# Exploring an antibody interface with a NifU family protein

The target was a SUF system NifU family Fe-S cluster assembly protein from the Terrabacteria group: MSMDYREYILDHYRDPRNYGELENPTIHAEDSNPLCGDQLSMDLLVEGDRVKEVRFKGRGCAISQASASMLTEMIEGKTVQEVVKLGKDDVLEALGISISPARTKCAFLGLRVLHRSLVMAGLERQPAGDDEDER

The starting binder was an antibody Fv: VH: QITLKESGPTLVKPTQTLTLTCSFSGFSDSIDSVSVGWIRQPPGKALEWLALIRRYGPDAHTTSLKTRLTISKDTSKNQVVLTMTNMDPVDTATYYCARALFNGITGSVNMDIWGQGTTVTVSS VL: ELVLTQPPSVSAAPGQKVTISCSGSSSKAGDFYISWYQQLPGTAPKLLIYDNNKRPSGIPDRFSGSKSGTSATLGITGLQTGDEADYYCGTFLQFEPLYVFGGGTELTVL

Co-folded model of the target and the binder:
């Protein structure tokens, strides 16, 4: 089978990008997926209208950790306006393979932490019931 | 509405490198937000997929031409660039670019918007 | 790797129904989602069917797709002379990753 795409996801899992903490983050947020025990935290350094640096730490399945690693690369250096537009379709496209319904909470944990961090910082408005699964 | 247009030389000599560009118009977002495939069709023959550059993740290339193909994005010009080295008369074809859509539920890719194509002749 | 085989040509009279087959060369073709493309003479291909049986906006419902096992079928009812074209099936192998086209089928409306 394809070694390239399996290797791509495993590379992000075993050698995650932007892993760790920031010394003086603008925002820190974290969350967990109680069903699989996944945990993820994210530090952002926002200067002006840009995400200058991002770091993440976590434990969990390959999908949750690899998607978080990919997500940090997608947002580093981007404007807050660009980052708030990121959604589930962007994460799925970054993973590049089909994700079963049972694995979607794993795939989207990093995205949920990211948007939580922006809402907490007043950089994004709380969604008005668009996604009732955000509990 | 989005349209795509291929451009590049119509005549190339054997051993030369072909460079083709795919330009987008009628499009509100950056080229960074789209995935693009390249497909060719020799005269009177079937479609042959060449390469895919994704919005995210690694590029893909047809196995037989992998060492000859490079695909990249030029964000400043809102273009996708295909480079094919060591051209040969058998590479004479119409070359198309197409927007590629990924379906995260099925894992499928479908080329939903195509350029008009550009014909490249490789003559010795 | 995977080869998608189509009949080289099919024909039918105006108003009739025609089917075009697309057969995968390996048992793994049963796991893949098939697209169909129409290429009118002298034009670029156009997406006609995706994910086995779904139509993009603007494609009339007289075009239909189905898949059973490793074989997919494009159906066209109410044939019109404007349907004369080459038809290609295609699929994406997500793990390779690779895209594969079939050899194409020339439809003649007599």
């Amino acid at each position: 089978m394809s070694m390239d795409y399996r290797e791509y996801i495993l590379d992000h899992y075993r050698d995650p990008r932007n892993y760790g903490e920031l010394e003086n983050p603008t925002i820190h947020a974290e969350d967990s997926n109680p069903l699989c025990g996944d945990q993820l935290s994210m530090d952002l350094l926002v200067e002006g209208d840009r995400v200058k640096e991002v770091r993440f730490k976590g434990r969990g399945c390959a999908i949750s950790q690899a998607s978080a690693s990919m997500l940090t690369e997608m947002i580093e250096g981007k404007t807050v306006q660009e980052v708030v537009k990121l959604g589930k379709d962007d994460v799925l496209e970054a993973l590049g393979i089909s994700i079963s319904p049972a694995r979607t909470k794993c795939a989207f944990l990093g995205l949920r932490v990211l948007h939580r961090s922006l809402v907490m910082a007043g950089l994004e408005r709380q969604p008005a019931g668009d996604d009732e699964d955000e509990r | 509405q989005i349209t795509l247009k291929e451009s590049g030389p119509t005549l190339v000599k054997p051993t030369q490198t072909l460079t083709l560009t795919c330009s987008f118009s009628g499009f509100s977002d950056s080229i960074d937000s789209v995935s693009v495939g390249w497909i060719r069709q020799p005269p009177g023959k079937a479609l042959e997929w060449l390469a895919l550059i994704r919005r995210y993740g690694p590029d893909a290339h047809t196995t037989s031409l992998k060492t000859r193909l490079t695909i990249s994005k030029d964000t400043s010009k809102n273009q996708v660039v295909l480079t094919m080295t060591n051209m040969d008369p058998v590479d004479t074809a119409t070359y198309y670019c197409a927007r590629a859509l990924f379906n995260g539920i099925t894992g499928s890719v479908n080329m939903d918007i195509w350029g008009q194509g550009t014909t490249v002749t490789v003559s010795s | 790797e995977l080869v998608l085989t189509q009949p080289p040509s099919v024909s039918a009279a105006p108003g009739q129904k025609v089917t075009i087959s697309c057969s995968g060369s390996s048992s793994k073709a049963g796991d893949f989602y098939i697209s169909w493309y129409q290429q009118l003479p002298g034009t670029a291909p156009k997406l006609l069917i995706y994910d086995n049986n779904k139509r993009p906006s603007g494609i009339p419902d007289r075009f239909s797709g189905s898949k059973s096992g490793t074989s997919a079928t494009l159906g066209i009812t109410g044939l019109q002379t404007g349907d004369e074209a080459d038809y290609y099936c295609g699929t994406f192998l997500q793990f390779e990753p690779l895209y594969v086209f079939g050899g194409g089928t020339e439809l003649t409306v007599l």

HC and LC mark the antibody's heavy and light chains, each numbered sequentially rather than by an antibody scheme. All structures and outcomes here were computational predictions, untested by experiment.

The target site combined an N-terminal stretch around Y5, a helical patch bearing M74 and the acidic D89, D90 and E93, and a loop from G96 to S98. Initially, HC R54, HC P58 and LC P97 met target Y5. HC S35, R55, Y56 and F102 faced the helical patch, while LC Q94 and F95 engaged the loop.

## Design 1: LC position 94

The first mutation was Q to E at LC position 94, where glutamine touched target I97 and hydrogen-bonded to S98, including its backbone. The variant was predicted to bind far more weakly, leaving the starting antibody as the current lead. No reliable placement emerged; a charge may be costly beside this uncharged loop.

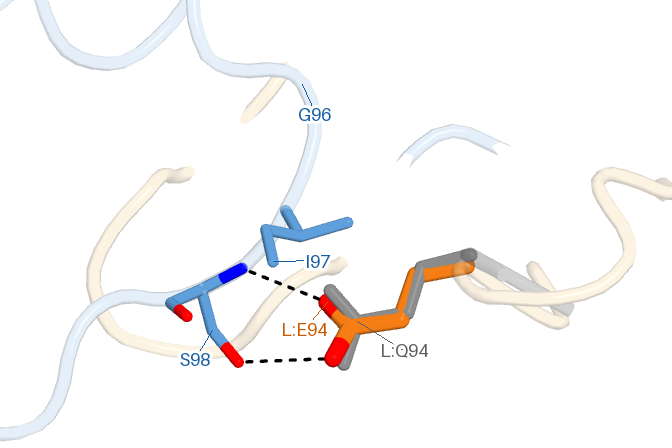
Q to E at LC position 94 beside target G96, I97 and S98, with the old side chain gray, the new one orange and the target blue. Here and below, any dashes link polar atoms that lie close in one sampled model; the text counts only contacts that most of the models share.

## Design 2: LC position 95

Next came F to I at LC position 95, replacing a ring that rested against target I97. Predicted to bind more tightly, this became the current lead. Isoleucine contacted target D4 and R6 and formed a backbone-to-backbone hydrogen bond with Y5. The smaller side chain probably let the two backbones approach.

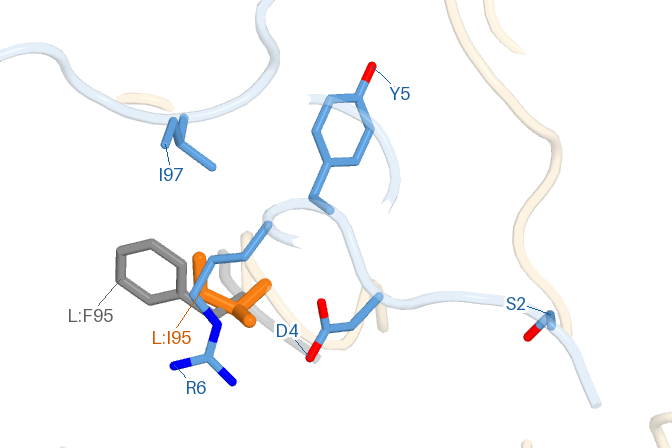
F to I at LC position 95, with target D4, Y5, R6 and I97.

## Design 3: LC positions 31 and 92

This design combined D to E at LC position 31 with F to Y at LC position 92. Neither original residue consistently touched the target. The pair was predicted to bind more tightly, and both mutations were kept. The replacements made no steady contact either, so contacts did not explain the gain.

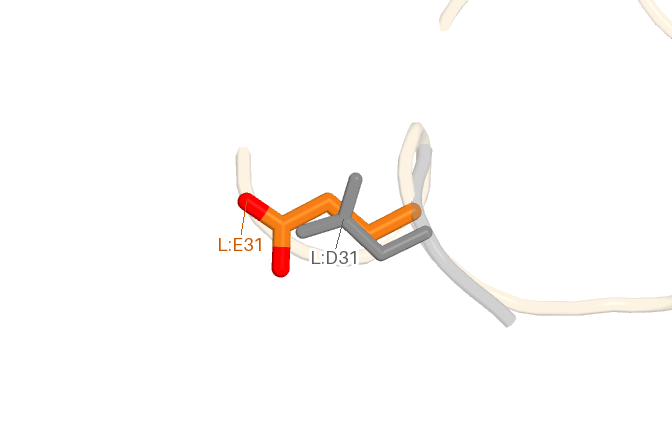
D to E at LC position 31, with no target residue close enough to draw.

## Design 4: HC positions 102 and 107

F to K at HC position 102 accompanied G to N at HC position 107. The phenylalanine lay against target L92, E93 and G96; the glycine grazed S98. Predicted binding was much weaker. HC N107 hydrogen-bonded to target S98, but HC K102 only brushed E93 and G96. Lost hydrophobic contact may have outweighed the new bond.

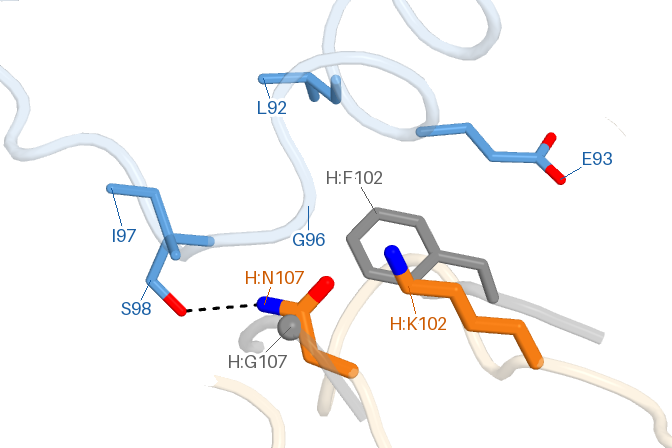
F to K at HC position 102 and G to N at 107, with target L92, E93, G96 and S98.

## Design 5: HC position 102

F to W at HC position 102 enlarged the ring facing target L92, E93 and G96. The antibody was predicted to bind far more weakly than the current lead. Tryptophan retained L92 and E93 but not G96, and HC S35 lost its hydrogen bond to target E93. The bulkier ring probably fitted poorly.

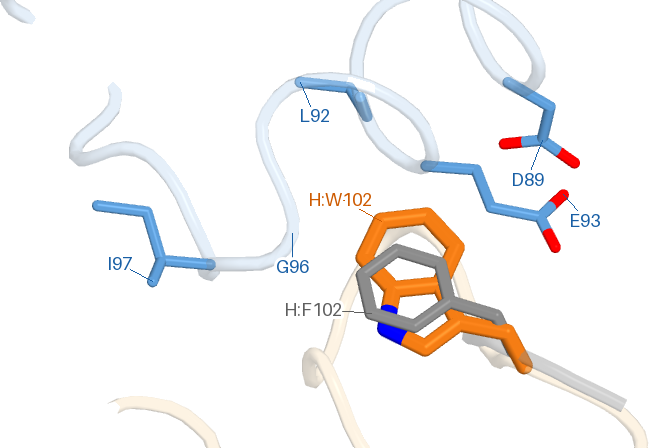
F to W at HC position 102, with target L92, E93 and G96.

## Design 6: HC position 58 and LC position 95

P to I at HC position 58 was paired with I to E at LC position 95. The proline touched target Y5 and Y8, and the isoleucine D4, Y5 and R6. Much weaker binding was predicted. HC I58 kept both tyrosine contacts and LC E95 formed a salt bridge with target R6, but HC Y56 lost a hydrogen bond to target D90. Local gains may have come at the expense of fit elsewhere.

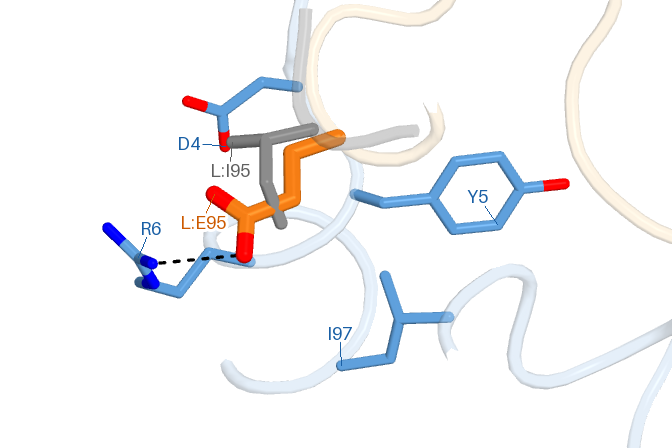
I to E at LC position 95, with target D4, Y5 and R6.

## Design 7: LC position 94

Q to R at LC position 94 replaced the glutamine contacting target I97 and S98. This design was predicted to bind far more weakly. Arginine still hydrogen-bonded to S98 but lost the bond to its backbone and the I97 contact. Together with design 1, this suggested that neither charge suited the position.

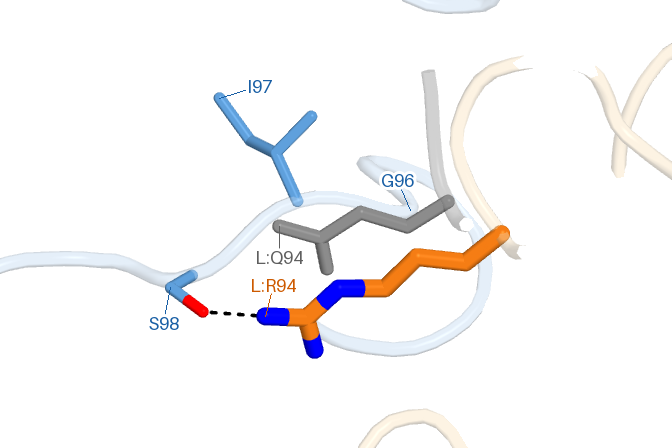
Q to R at LC position 94, with target G96, I97 and S98.

## Design 8: LC positions 92 and 95

Y to F at LC position 92 and I to F at LC position 95 restored two starting residues. The tyrosine had no steady partner, while the isoleucine engaged target D4, Y5 and R6. Predicted binding weakened sharply. LC F95 returned to target I97 and gave up the Y5 backbone bond, consistent with design 2, although LC F92 may also have mattered without touching the target.

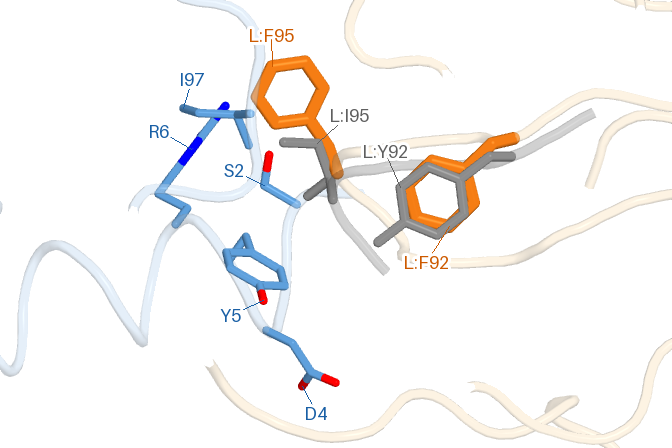
Y to F at LC position 92 and I to F at 95, with target D4, Y5, R6 and I97.

## Design 9: HC positions 55 and 102

R to Y at HC position 55 came with F to L at HC position 102. The arginine formed salt bridges with target D90 and E93, and the phenylalanine covered L92, E93 and G96. The combination was predicted to bind much more weakly and could not be placed reliably. Disturbing both holds on the helical patch may have been too much.

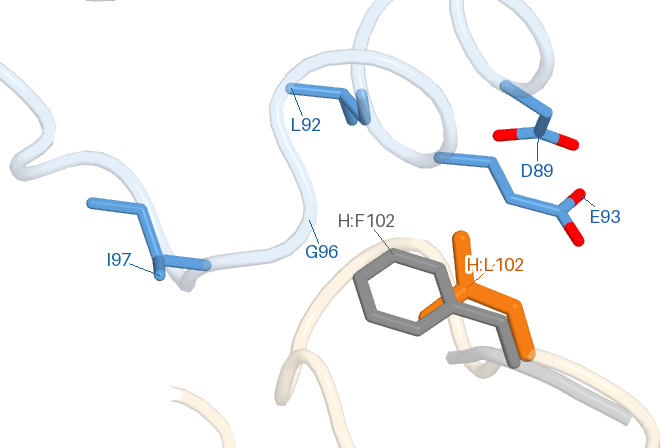
F to L at HC position 102, overlaid on the earlier design's pose, with target L92, E93 and G96.

## Design 10: HC position 55

R to Y at HC position 55 was then tried alone, replacing the partner of target D90 and E93. Again, the prediction was far weaker binding. Tyrosine touched target M74, D90 and E93 and hydrogen-bonded to D90, while neighboring HC Y56 lost its contacts with both acids. A neutral ring apparently could not substitute for a positive charge here.

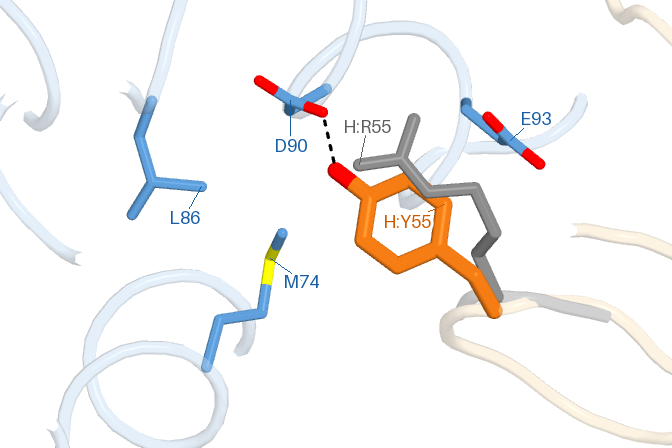
R to Y at HC position 55, with target M74, D90 and E93.

## Design 11: HC positions 55 and 107

R to H at HC position 55 joined G to N at HC position 107. The arginine bridged target D90 and E93, and the glycine skimmed S98. This variant was predicted to bind far more weakly. HC N107 engaged target I97 and S98, but HC H55 scarcely reached E93. Shorter and mostly neutral, histidine probably could not sustain the salt bridges, though neither mutation was tested alone.

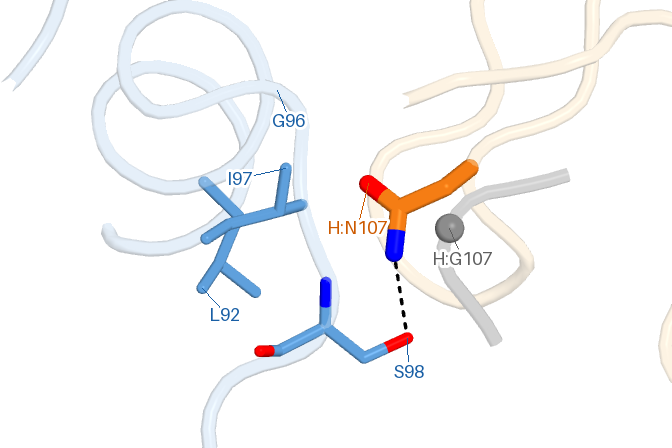
G to N at HC position 107, with target G96, I97 and S98.

## Design 12: HC positions 55 and 56

R to P at HC position 55 and Y to I at HC position 56 changed adjacent residues. Both contacted target D90 and E93, and the tyrosine also lay against M74 and A94. Predicted binding fell steeply, with no trustworthy arrangement of the complex. Losing the charge and the ring, or constraining the loop with proline, could explain it.

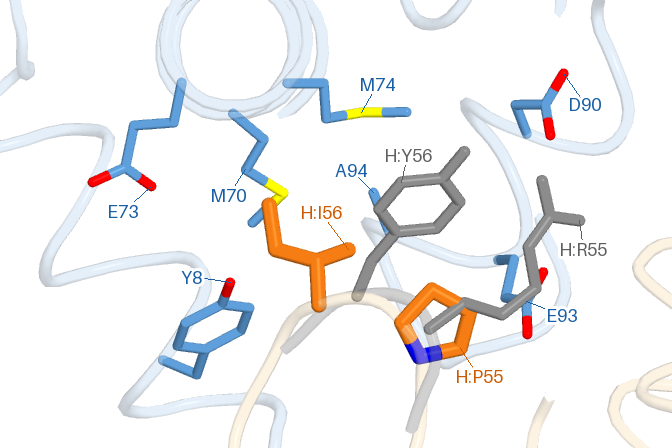
R to P at HC position 55 and Y to I at 56, with target M74, D90, E93 and A94.

## Design 13: HC positions 102 and 104

F to W at HC position 102 was combined with G to D at HC position 104. The phenylalanine met target L92, E93 and G96, while the glycine brushed L92. The result was predicted to bind much more weakly, and its placement was uncertain. Tryptophan had already fared badly alone, and aspartate may have added repulsion near the target's acids.

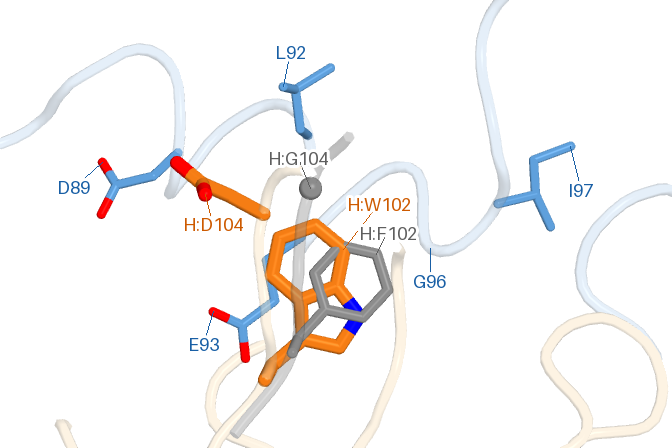
F to W at HC position 102 and G to D at 104, with target D89, L92 and E93.

## Design 14: HC position 56 and LC position 95

Y to K at HC position 56 accompanied I to P at LC position 95. The tyrosine contacted target M74, D90, E93 and A94; the isoleucine's backbone bonded to Y5. Far weaker binding was predicted, without a dependable structure. Proline cannot donate a backbone hydrogen bond and lysine lacks a broad ring, so either could have contributed.

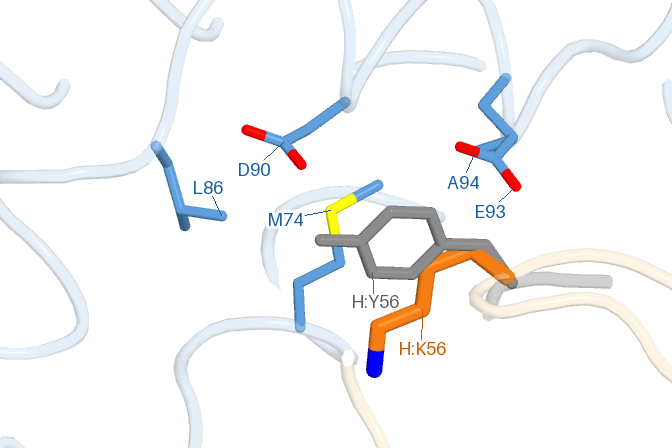
Y to K at HC position 56, with target M74, D90, E93 and A94.

## Design 15: LC positions 94 and 95

This design made Q to E at LC position 94 and I to L at LC position 95. The glutamine engaged target I97 and S98, and the isoleucine D4, Y5 and R6. It was predicted to bind far more weakly, and its contacts remained unresolved. Glutamate had been damaging in design 1, so little could be inferred about leucine.

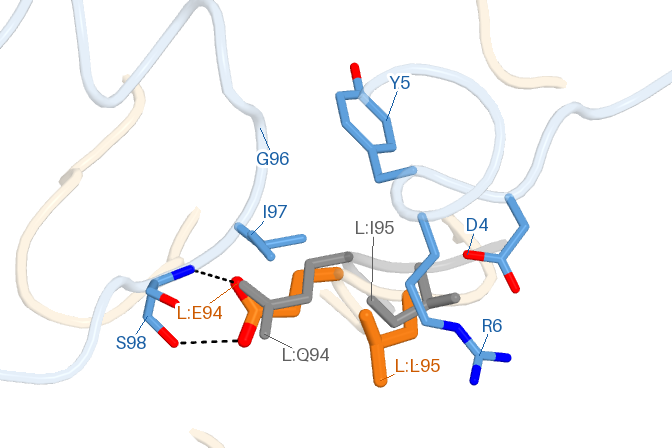
Q to E at LC position 94 and I to L at 95, with target Y5, R6, I97 and S98.

## Design 16: HC positions 102 and 105

F to I at HC position 102 was paired with I to R at HC position 105. The phenylalanine covered target L92, E93 and G96, while HC I105 only grazed S98. The pair was predicted to bind more tightly and became the current lead.

HC R105 formed a salt bridge with target D89, and LC I95 picked up target I97. HC I102 retained only E93, and HC S35 lost its hydrogen bond to that target residue. Pairing another acid plausibly outweighed these losses, but neither mutation's effect was isolated.

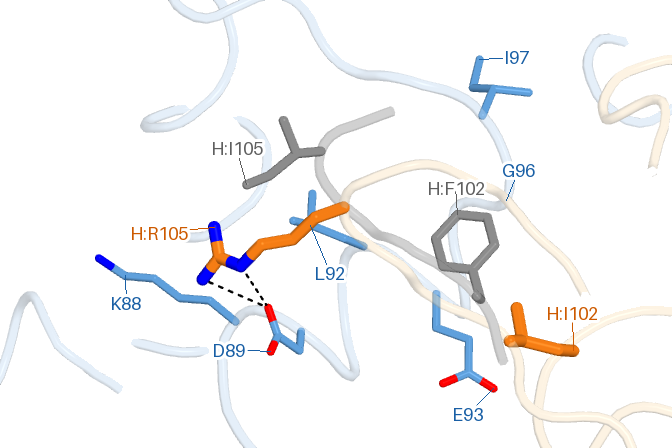
F to I at HC position 102 and I to R at 105, with target D89, L92 and E93.

## Design 17: LC position 94

Q to M at LC position 94 replaced the amide contacting target I97 and S98. The variant was predicted to bind about as tightly, and the current lead stayed. Methionine kept the I97 contact without the S98 hydrogen bonds, suggesting that a neutral side chain of similar length was enough.

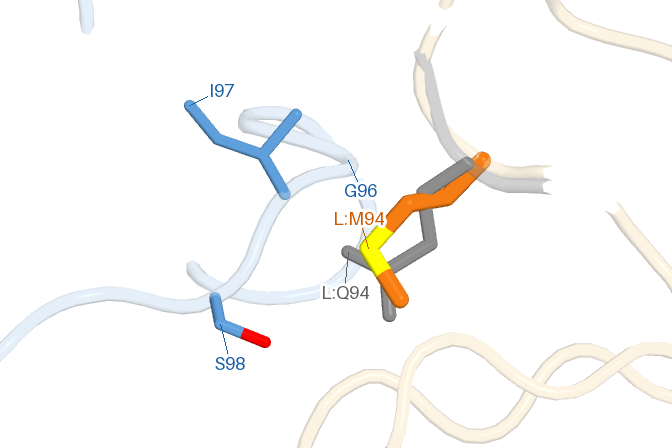
Q to M at LC position 94, with target G96, I97 and S98.

## What the predictions favored

Design 16 was the best overall, predicted to bind far more tightly than the starting antibody. It carried LC E31, Y92 and I95, plus HC I102 and R105.

Final sequence: VH: QITLKESGPTLVKPTQTLTLTCSFSGFSDSIDSVSVGWIRQPPGKALEWLALIRRYGPDAHTTSLKTRLTISKDTSKNQVVLTMTNMDPVDTATYYCARALINGRTGSVNMDIWGQGTTVTVSS VL: ELVLTQPPSVSAAPGQKVTISCSGSSSKAGEFYISWYQQLPGTAPKLLIYDNNKRPSGIPDRFSGSKSGTSATLGITGLQTGDEADYYCGTYLQIEPLYVFGGGTELTVL

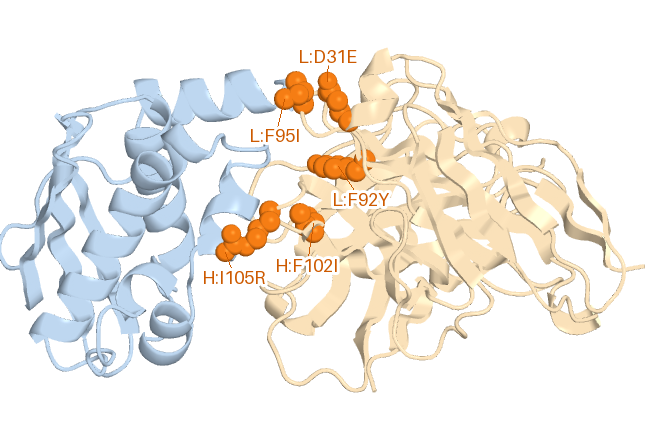
The final complex, with the target pale blue, the binder pale orange and the changed side chains as orange spheres.

The predictions favored positive charge facing the target's acidic patch: HC R55 against D90 and E93, and probably HC R105 against D89. Alongside, the HC Y56 ring covered target M74 and A94, while HC R54 and P58 rested against target Y5. HC position 102 accommodated phenylalanine, or isoleucine when paired with HC R105.

On the light chain, they favored a neutral side chain at position 94, glutamine or methionine, against target I97. At LC position 95, isoleucine was preferred to phenylalanine, with its backbone bonded to target Y5. They argued against charge at LC position 94, tryptophan at HC position 102 and giving up HC R55, even when new hydrogen bonds appeared elsewhere.